# Reading a minibinder interface on a Gp49-like protein

A phenylalanine on a strand, with helices nearby, marks the binding site on the target, the archaeal phage-derived protein Gp49-like (DUF891). All structures and binding effects here are computed predictions, not laboratory findings.

Target sequence: MGNYEVFATDTFKKVYSALDGSEKQWIDKTKENLKENPTGKILQFQWFREKKFNNKRLFYLIDEENKKILFVGFATKKEQQKIIDFVVENNKELFELLKNLRTY

Starting minibinder, 79 residues: HPEFEGLSPEEQQKLAERALGFMVRQAKEIAKNPDPEGREKGKELLRIVAELARAGKTTKEIAIFLLLQAEHFVFPFNN

Structure prediction before any mutation:
């Protein structure tokens, strides 16, 4: 395991930019850990996982074949179902986007 | 395109419709970006889709174009 590249949706970047410093630091550390070992609580699919920080959760997809991780949300439990619905509806398209990204 | 290889014409059309719909929805979200440069990129993607449709491009052709623009929808997260 290891050498995963981490990506984010536009929606996640908007959320991240508004977070406080402790939330940003936790997400940054979690990103580094996931790049080496993509762990987390399994959600609807083996490749759809979460990690909890206080009352919020980081949601991400794992493309094990291409060694890519996609951050899709950081939200409270109240907002969790919207993120799940988005992933369930669009996962094929999200993986196609990851596949078409160039690595440098 | 590799995404469509091995699919029947009906399957290719269905995949293209799903991909185009998804990508257009994502471009609309990008157009709402609080950053003005980000908003313009989303609007530009939508304008290009409209231009390709007016030029008679098929759903599949437009979907392939948008997939090749993947770096406008998903970004490296380097902080």
């Amino acid at each position: 395991m290891g050498n995963y590249e981490v990506f984010a949706t536009d929606t996640f970047k908007k959320v991240y930019s508004a977070l406080d410093g402790s939330e940003k630091q936790w997400i940054d550390k979690t990103k580094e850990n996931l790049k080496e070992n993509p762990t987390g609580k399994i959600l609807q699919f083996q490749w759809f996982r979460e990690k909890k920080f206080n009352n919020k959760r980081l949601f991400y997809l794992i493309d094990e074949e291409n060694k890519k991780i996609l951050f899709v949300g950081f939200a409270t439990k109240k907002e969790q179902q919207k993120i799940i619905d988005f992933v369930v509806e669009n996962n094929k398209e999200l993986f196609e986007l990851l596949k078409n990204l160039r690595t440098y | 395109h590799p995404e469509f290889e091995g699919l029947s014409p009906e399957e290719q059309q269905k995949l293209a419709e799903r991909a185009l719909g998804f990508m257009v929805r994502q471009a609309k979200e990008i157009a709402k970006n609080p950053d003005p440069e980000g908003r313009e990129k989303g609007k530009e993607l939508l304008r290009i889709v409209a231009e390709l449709a007016r030029a008679g491009k098929t759903t599949k052709e437009i979907a392939i174009f948008l997939l090749l623009q993947a770096e406008h929808f998903v970004f490296p997260f380097n902080n």

That phenylalanine is target F7. In the starting model, the binder's tail loop, V74 to F77, lies along its strand, while binder helices 1 and 3 meet the target's helical surface from F86 to N100. Each mutant is made from the incumbent, the best design so far, and is compared with it.

## The helical face

Can you explain whether the A70V mutant gains or loses predicted affinity compared with the starting design?

Result: It loses predicted affinity, so A70 stays. This helix 3 alanine rests against target L97, N100 and L101. The valine mutant has no reliable placement, which suggests too little room for a branched side chain.

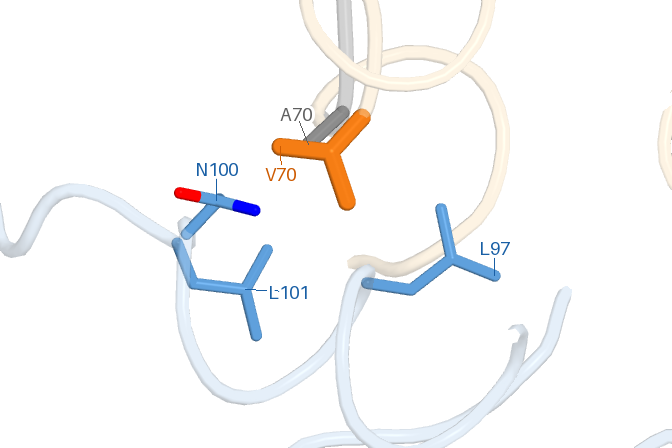
Binder replacement A70V beside target L97, N100 and L101, with the old side chain gray, the new one orange and target residues blue. These views use one predicted model apiece and draw its polar contacts as dashes; the text follows the consensus of the predictions, so the two can differ.

Does G38K leave predicted binding unchanged?

Result: No, predicted binding goes up, and this mutant becomes the incumbent. The helix 2 glycine has no lasting target contact, whereas lysine reaches out to hydrogen-bond with target N90, which loses its bond to binder R25. The modelled binder also shifts, bringing helix 1 toward target Y104, so the gain may reflect more than the new bond.

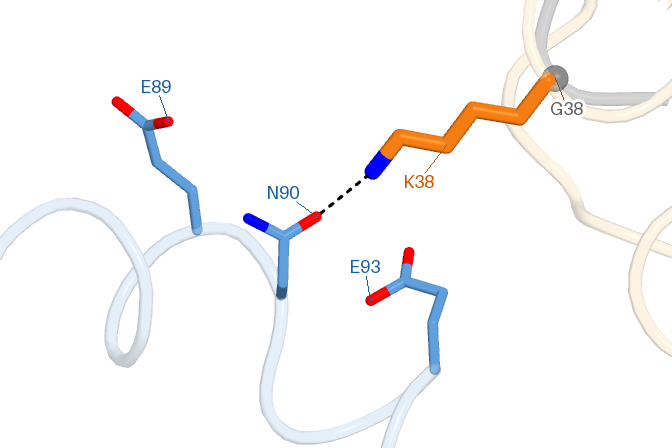
G38K with target E89, N90 and E93, the two designs superimposed.

Is predicted binding gained or reduced with F22W?

Result: Sharply reduced in the model, so F22 stays. In the shifted incumbent, this helix 1 phenylalanine nestles against target F7, L101 and Y104. Tryptophan is also aromatic, yet yields no dependable complex, perhaps because its larger ring system does not fit.

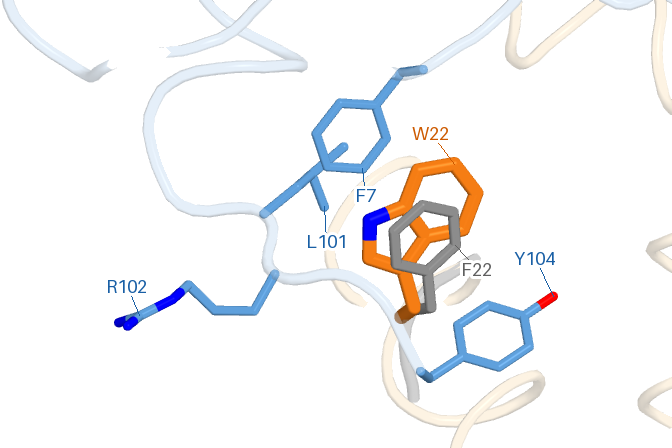
F22W with target F7, L101, R102 and Y104, the two designs superimposed.

Does the F22K mutant gain or lose predicted affinity relative to the incumbent, and why?

Result: It loses a great deal of predicted affinity and is dropped. Lysine puts a flexible, charged chain where the ring meets the largely nonpolar F7, L101 and Y104 of the target, and the binder's placement becomes uncertain. Together with F22W, this suggests that both shape and hydrophobicity matter here.

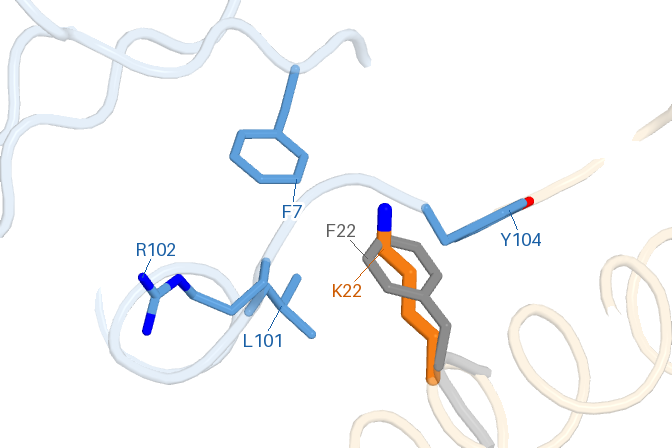
F22K with target F7, L101, R102 and Y104, the two designs superimposed.

## The tail loop and helix 1

Do E71D and F75L together leave predicted binding unchanged?

Result: No, predicted binding goes far down, and neither is kept. In the incumbent, E71 on helix 3 only grazes target D10, while F75 in the tail bonds backbone to backbone with target A8 and leans on K13. The mutant shortens the acid and removes the ring. It has no trustworthy pose, and the loss cannot be assigned to either replacement alone.

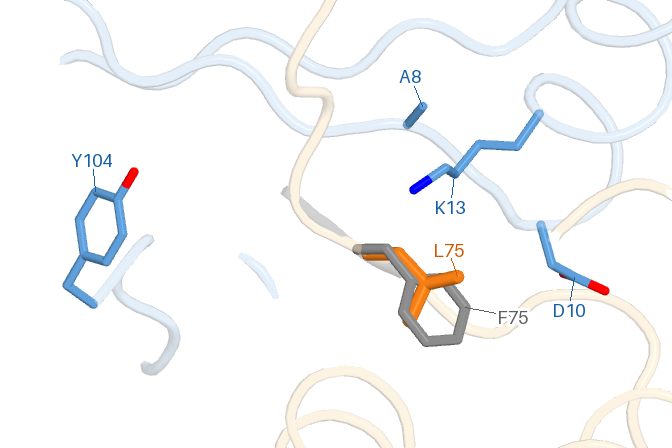
F75L with target A8, D10, K13 and Y104.

Is predicted binding gained or reduced with Q26V plus F77I?

Result: Greatly reduced in the prediction, so the incumbent stands. Binder Q26 on helix 1 lies against target L97 and L101. Binder F77 shares a backbone hydrogen bond with target V6 and sits among V6, F7, A8, F12, Y16, I27, K31 and F71. Isoleucine may fill this mostly hydrophobic pocket poorly, but the mutant cannot be placed reliably, and Q26V may contribute.

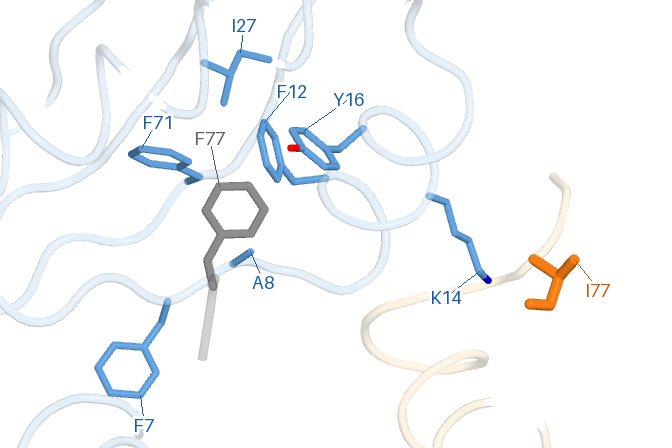
F77I with target residues including F7, F12, Y16, I27 and F71, the two designs superimposed.

Would you expect the mutant with R18I and N33K to gain or lose affinity against the incumbent?

Result: It loses predicted affinity heavily and is set aside. Binder R18 on helix 1 rests on target Y104, and the loop residue N33 just brushes target E93. The mutant gives no convincing complex. These modest contacts do not explain so large a loss or show which replacement causes it.

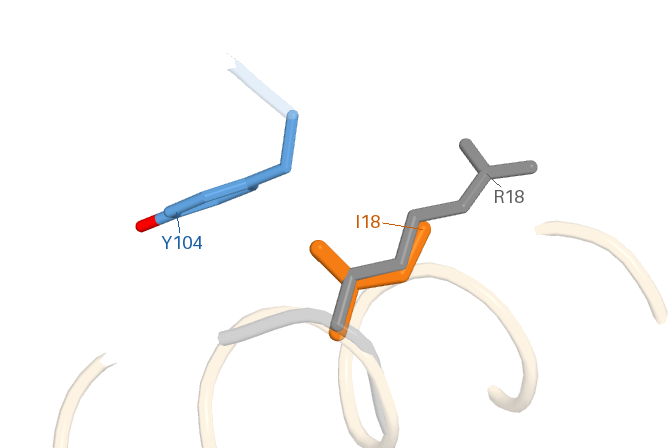
R18I with target Y104, the two designs superimposed.

Does P76K leave computed binding unchanged?

Result: No, computed binding goes down, and P76 stays. The tail proline touches target F7, T103 and Y104. Lysine keeps the F7 contact and forms a salt bridge with target E5, but gives up T103 and Y104. The charge pair apparently fails to repay the lost packing or the lost stiffness of proline.

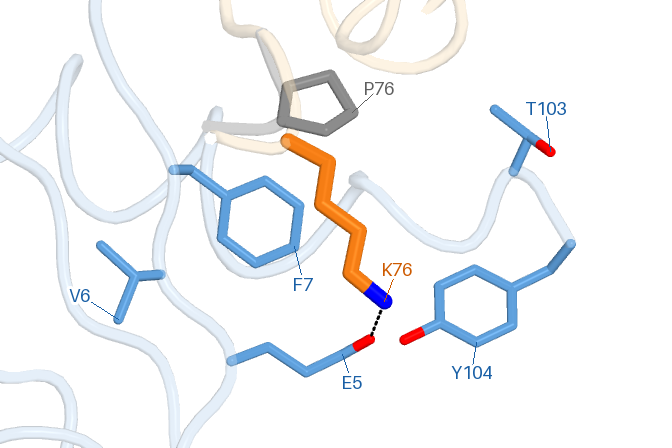
P76K with target E5, V6, F7, T103 and Y104.

Is predicted binding gained or reduced with A19L?

Result: Gained, according to the model, and L19 joins K38 in the incumbent. On helix 1, alanine touches target Y104, whereas leucine lies against target E93 and E96, probably along the nonpolar stems of these glutamates. The binder shifts again: its L15 meets target K92, its L67 meets target E96, and its K38 forms a salt bridge with target D10. The benefit may come from this whole rearrangement.

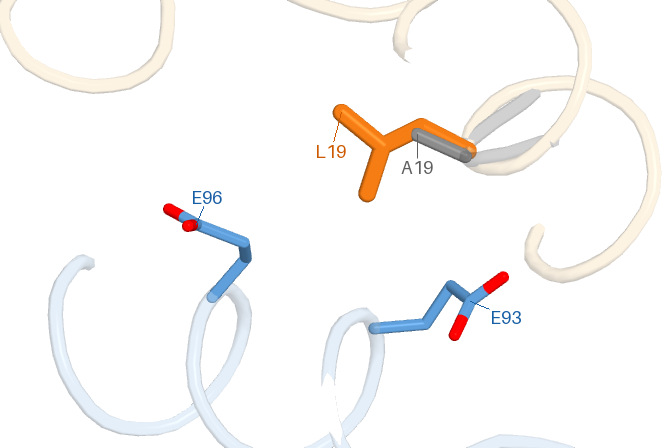
A19L with target E93 and E96, the two designs superimposed.

## The junction of helix 3 and the tail

Can you explain whether the F73W mutant gains or loses predicted affinity compared with the incumbent?

Result: It loses predicted affinity by a wide margin, so F73 stays. This helix 3 phenylalanine presses on target L97. With tryptophan the model finds no settled arrangement, possibly because the bulkier ring crowds that leucine or the binder's own structure.

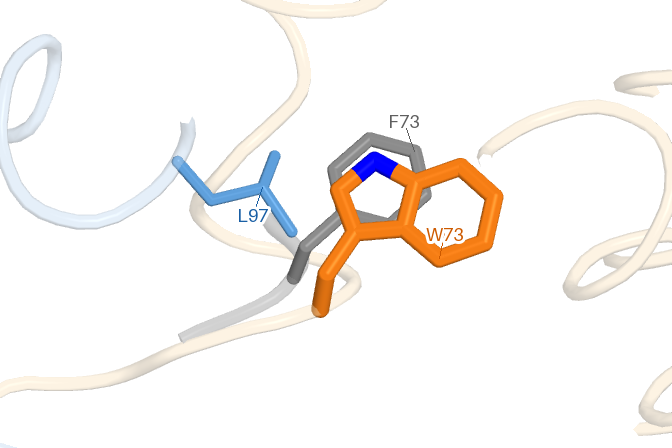
F73W with target L97.

Does F75P leave predicted binding unchanged?

Result: No, predicted binding goes up, and P75 is carried forward. Proline gives up the ring's contacts with target T9 and D10 but keeps the backbone hydrogen bond to A8 and the contact with K13. The backbone of binder P76 gains a hydrogen bond to target K13. Elsewhere, binder E3 stops touching target E96, and binder K38 loses its bridge to D10. Proline may hold the tail in a suitable shape, which the leucine tried earlier would not do.

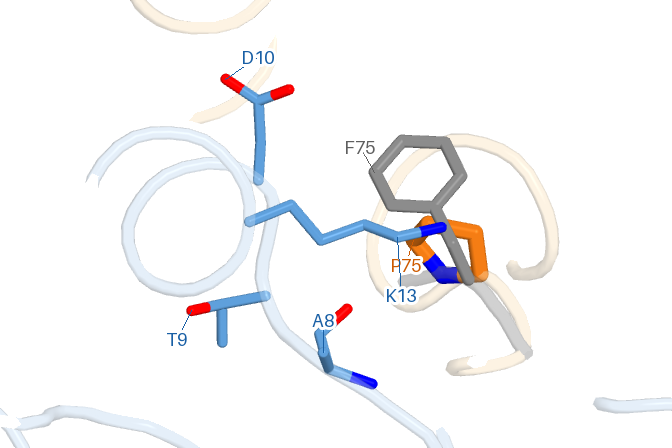
F75P with target A8, T9, D10 and K13.

## The charged rim and the binder's helices

Is predicted binding gained or reduced with N33R plus K38D?

Result: Much reduced in the model, and both are discarded. Binder N33 hydrogen-bonds to target D10, whereas arginine brings a positive charge close to target K14. Binder K38 sits near the similarly charged target K13; aspartate removes that pairing but hardly reaches K14. Binder V74 gains contact with target T9, while binder R18 loses a bond to the target E89 backbone and binder I30 leaves D10. Repulsion and lost bonds are plausible causes, though neither replacement is tested alone.

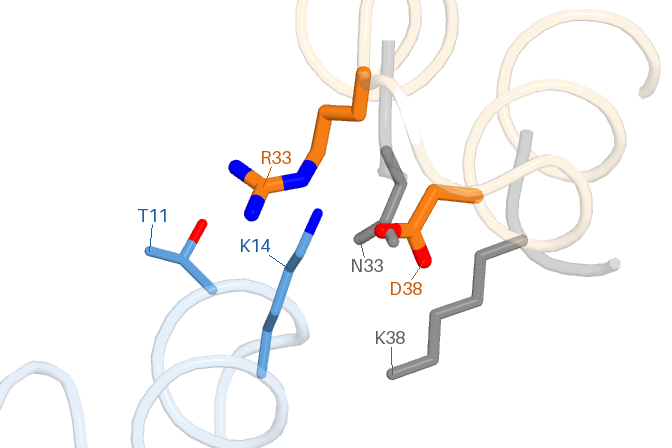
N33R and K38D with target T11 and K14, the two designs superimposed.

Does the mutant with F22I and E29F gain or lose predicted affinity relative to the incumbent?

Result: It suffers a large predicted loss, and the incumbent stands. Both positions are on helix 1. By now binder F22 lies against target F86, N90, E93, L94 and L97, while binder E29 only skims target D10 and K14. The mutant has no reliable pose. This fits the earlier preference for phenylalanine at position 22, although E29F may share the blame.

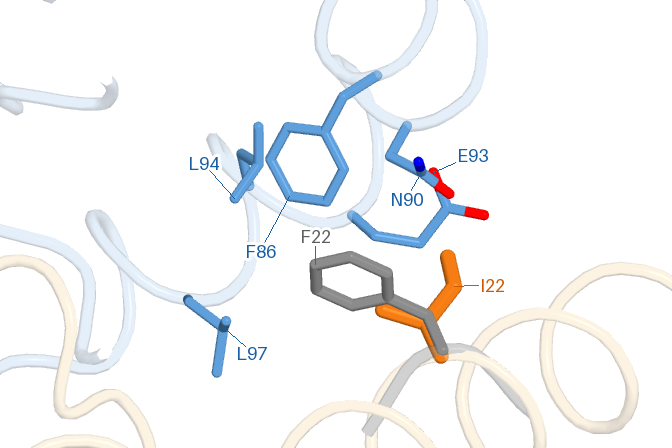
F22I with target F86, N90, E93, L94 and L97, the two designs superimposed.

Do L15K and L68G together leave predicted binding unchanged?

Result: No, predicted binding goes up, and both enter the incumbent. On helix 1, L15 touches target K92, whereas lysine lies against target E96 and forms a salt bridge with it. Binder E3 also regains contact with E96 and a hydrogen bond to target N100. Position 68 on helix 3 has no persistent target contact before or after. The new charge pair is an attractive explanation, but an indirect effect of L68G cannot be excluded.

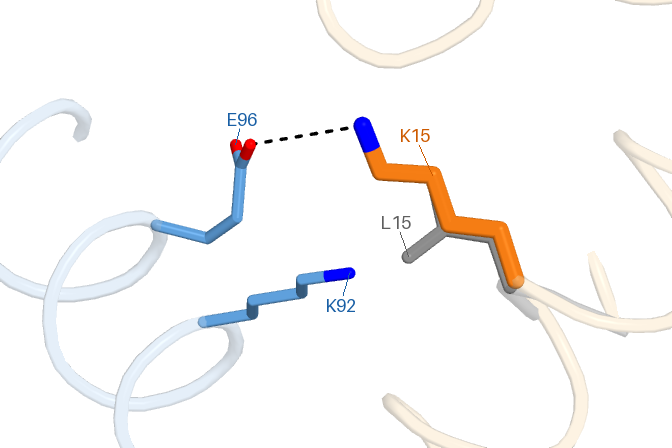
L15K with target K92 and E96.

## In and beside the tail

Is predicted binding gained or reduced with P76I plus F77L?

Result: Steeply reduced in the prediction, so neither is kept. Binder P76 rests on target F7 while F77 occupies its pocket, and their backbones hydrogen-bond to target K13, V6 and K31. The mutant cannot be positioned with confidence. Losing proline's rigidity, the aromatic ring or both could account for this, in line with the earlier mutants at these positions.

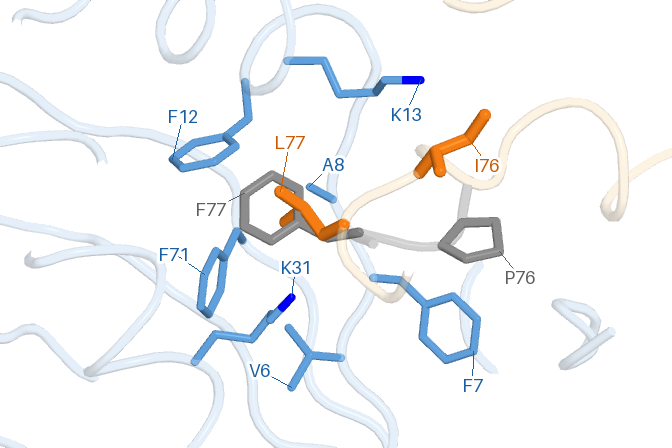
P76I and F77L with target V6, F7, A8, F12, K13, K31 and F71.

Can you explain whether the H72F mutant gains or loses predicted affinity compared with the incumbent?

Result: Neither; predicted affinity is roughly conserved, and H72 stays. Neither side chain at this helix 3 position keeps steady contact with the target, which probably explains the tolerance. Binder K38 regains its salt bridge with target D10, without a clear benefit.

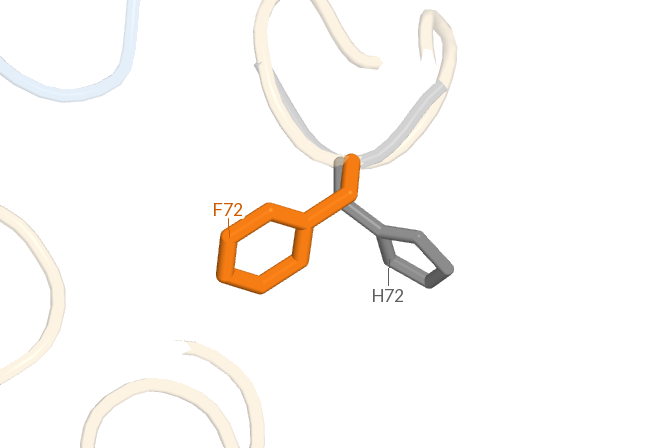
H72F, with no target residue near enough to be drawn.

## The whole interface

The best design carries L15K, A19L, G38K, L68G and F75P. It is predicted to bind far better than the start, and its interface is modelled with confidence.

Final sequence: HPEFEGLSPEEQQKKAERLLGFMVRQAKEIAKNPDPEKREKGKELLRIVAELARAGKTTKEIAIFLLGQAEHFVPPFNN

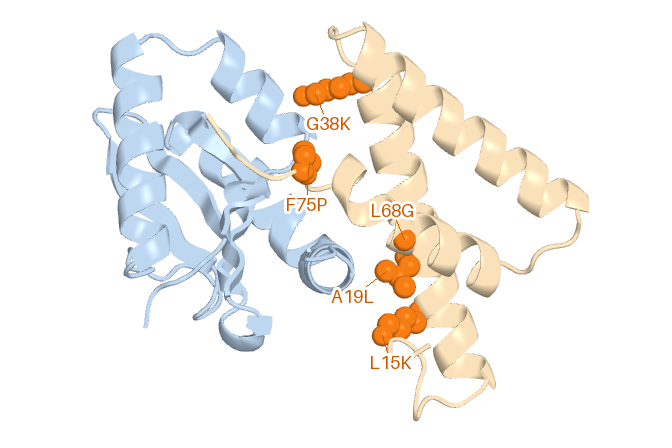
The final complex, with the target pale blue, the binder pale orange and side chains that differ from the start as orange spheres.

The predictions favor a binder that holds both the target's strand and its neighboring helical face. Along the strand, they favor prolines at binder positions 75 and 76, backbone hydrogen bonds to target V6, A8 and K13, and phenylalanine at position 77 in the pocket lined by target F12, Y16, I27 and F71. The case for F77 rests on its contacts and on paired replacements.

On the helical face, they favor phenylalanine at binder positions 22 and 73 and a small alanine at 70, all against target L97, with leucine at 19 beside target E93 and E96. At the rim, the favored design pairs binder K15 and R18 with those glutamates, bonds binder N33 to target D10 and keeps lysine at 38, whose partners vary with the pose.

The predictions argue against tryptophan at binder positions 22 or 73, lysine at 22 or 76 and valine at 70. Less certainly, they disfavor aliphatic side chains at 77 and a positive charge at 33 beside target K14. An added salt bridge does not by itself ensure better predicted binding, especially when it costs close packing.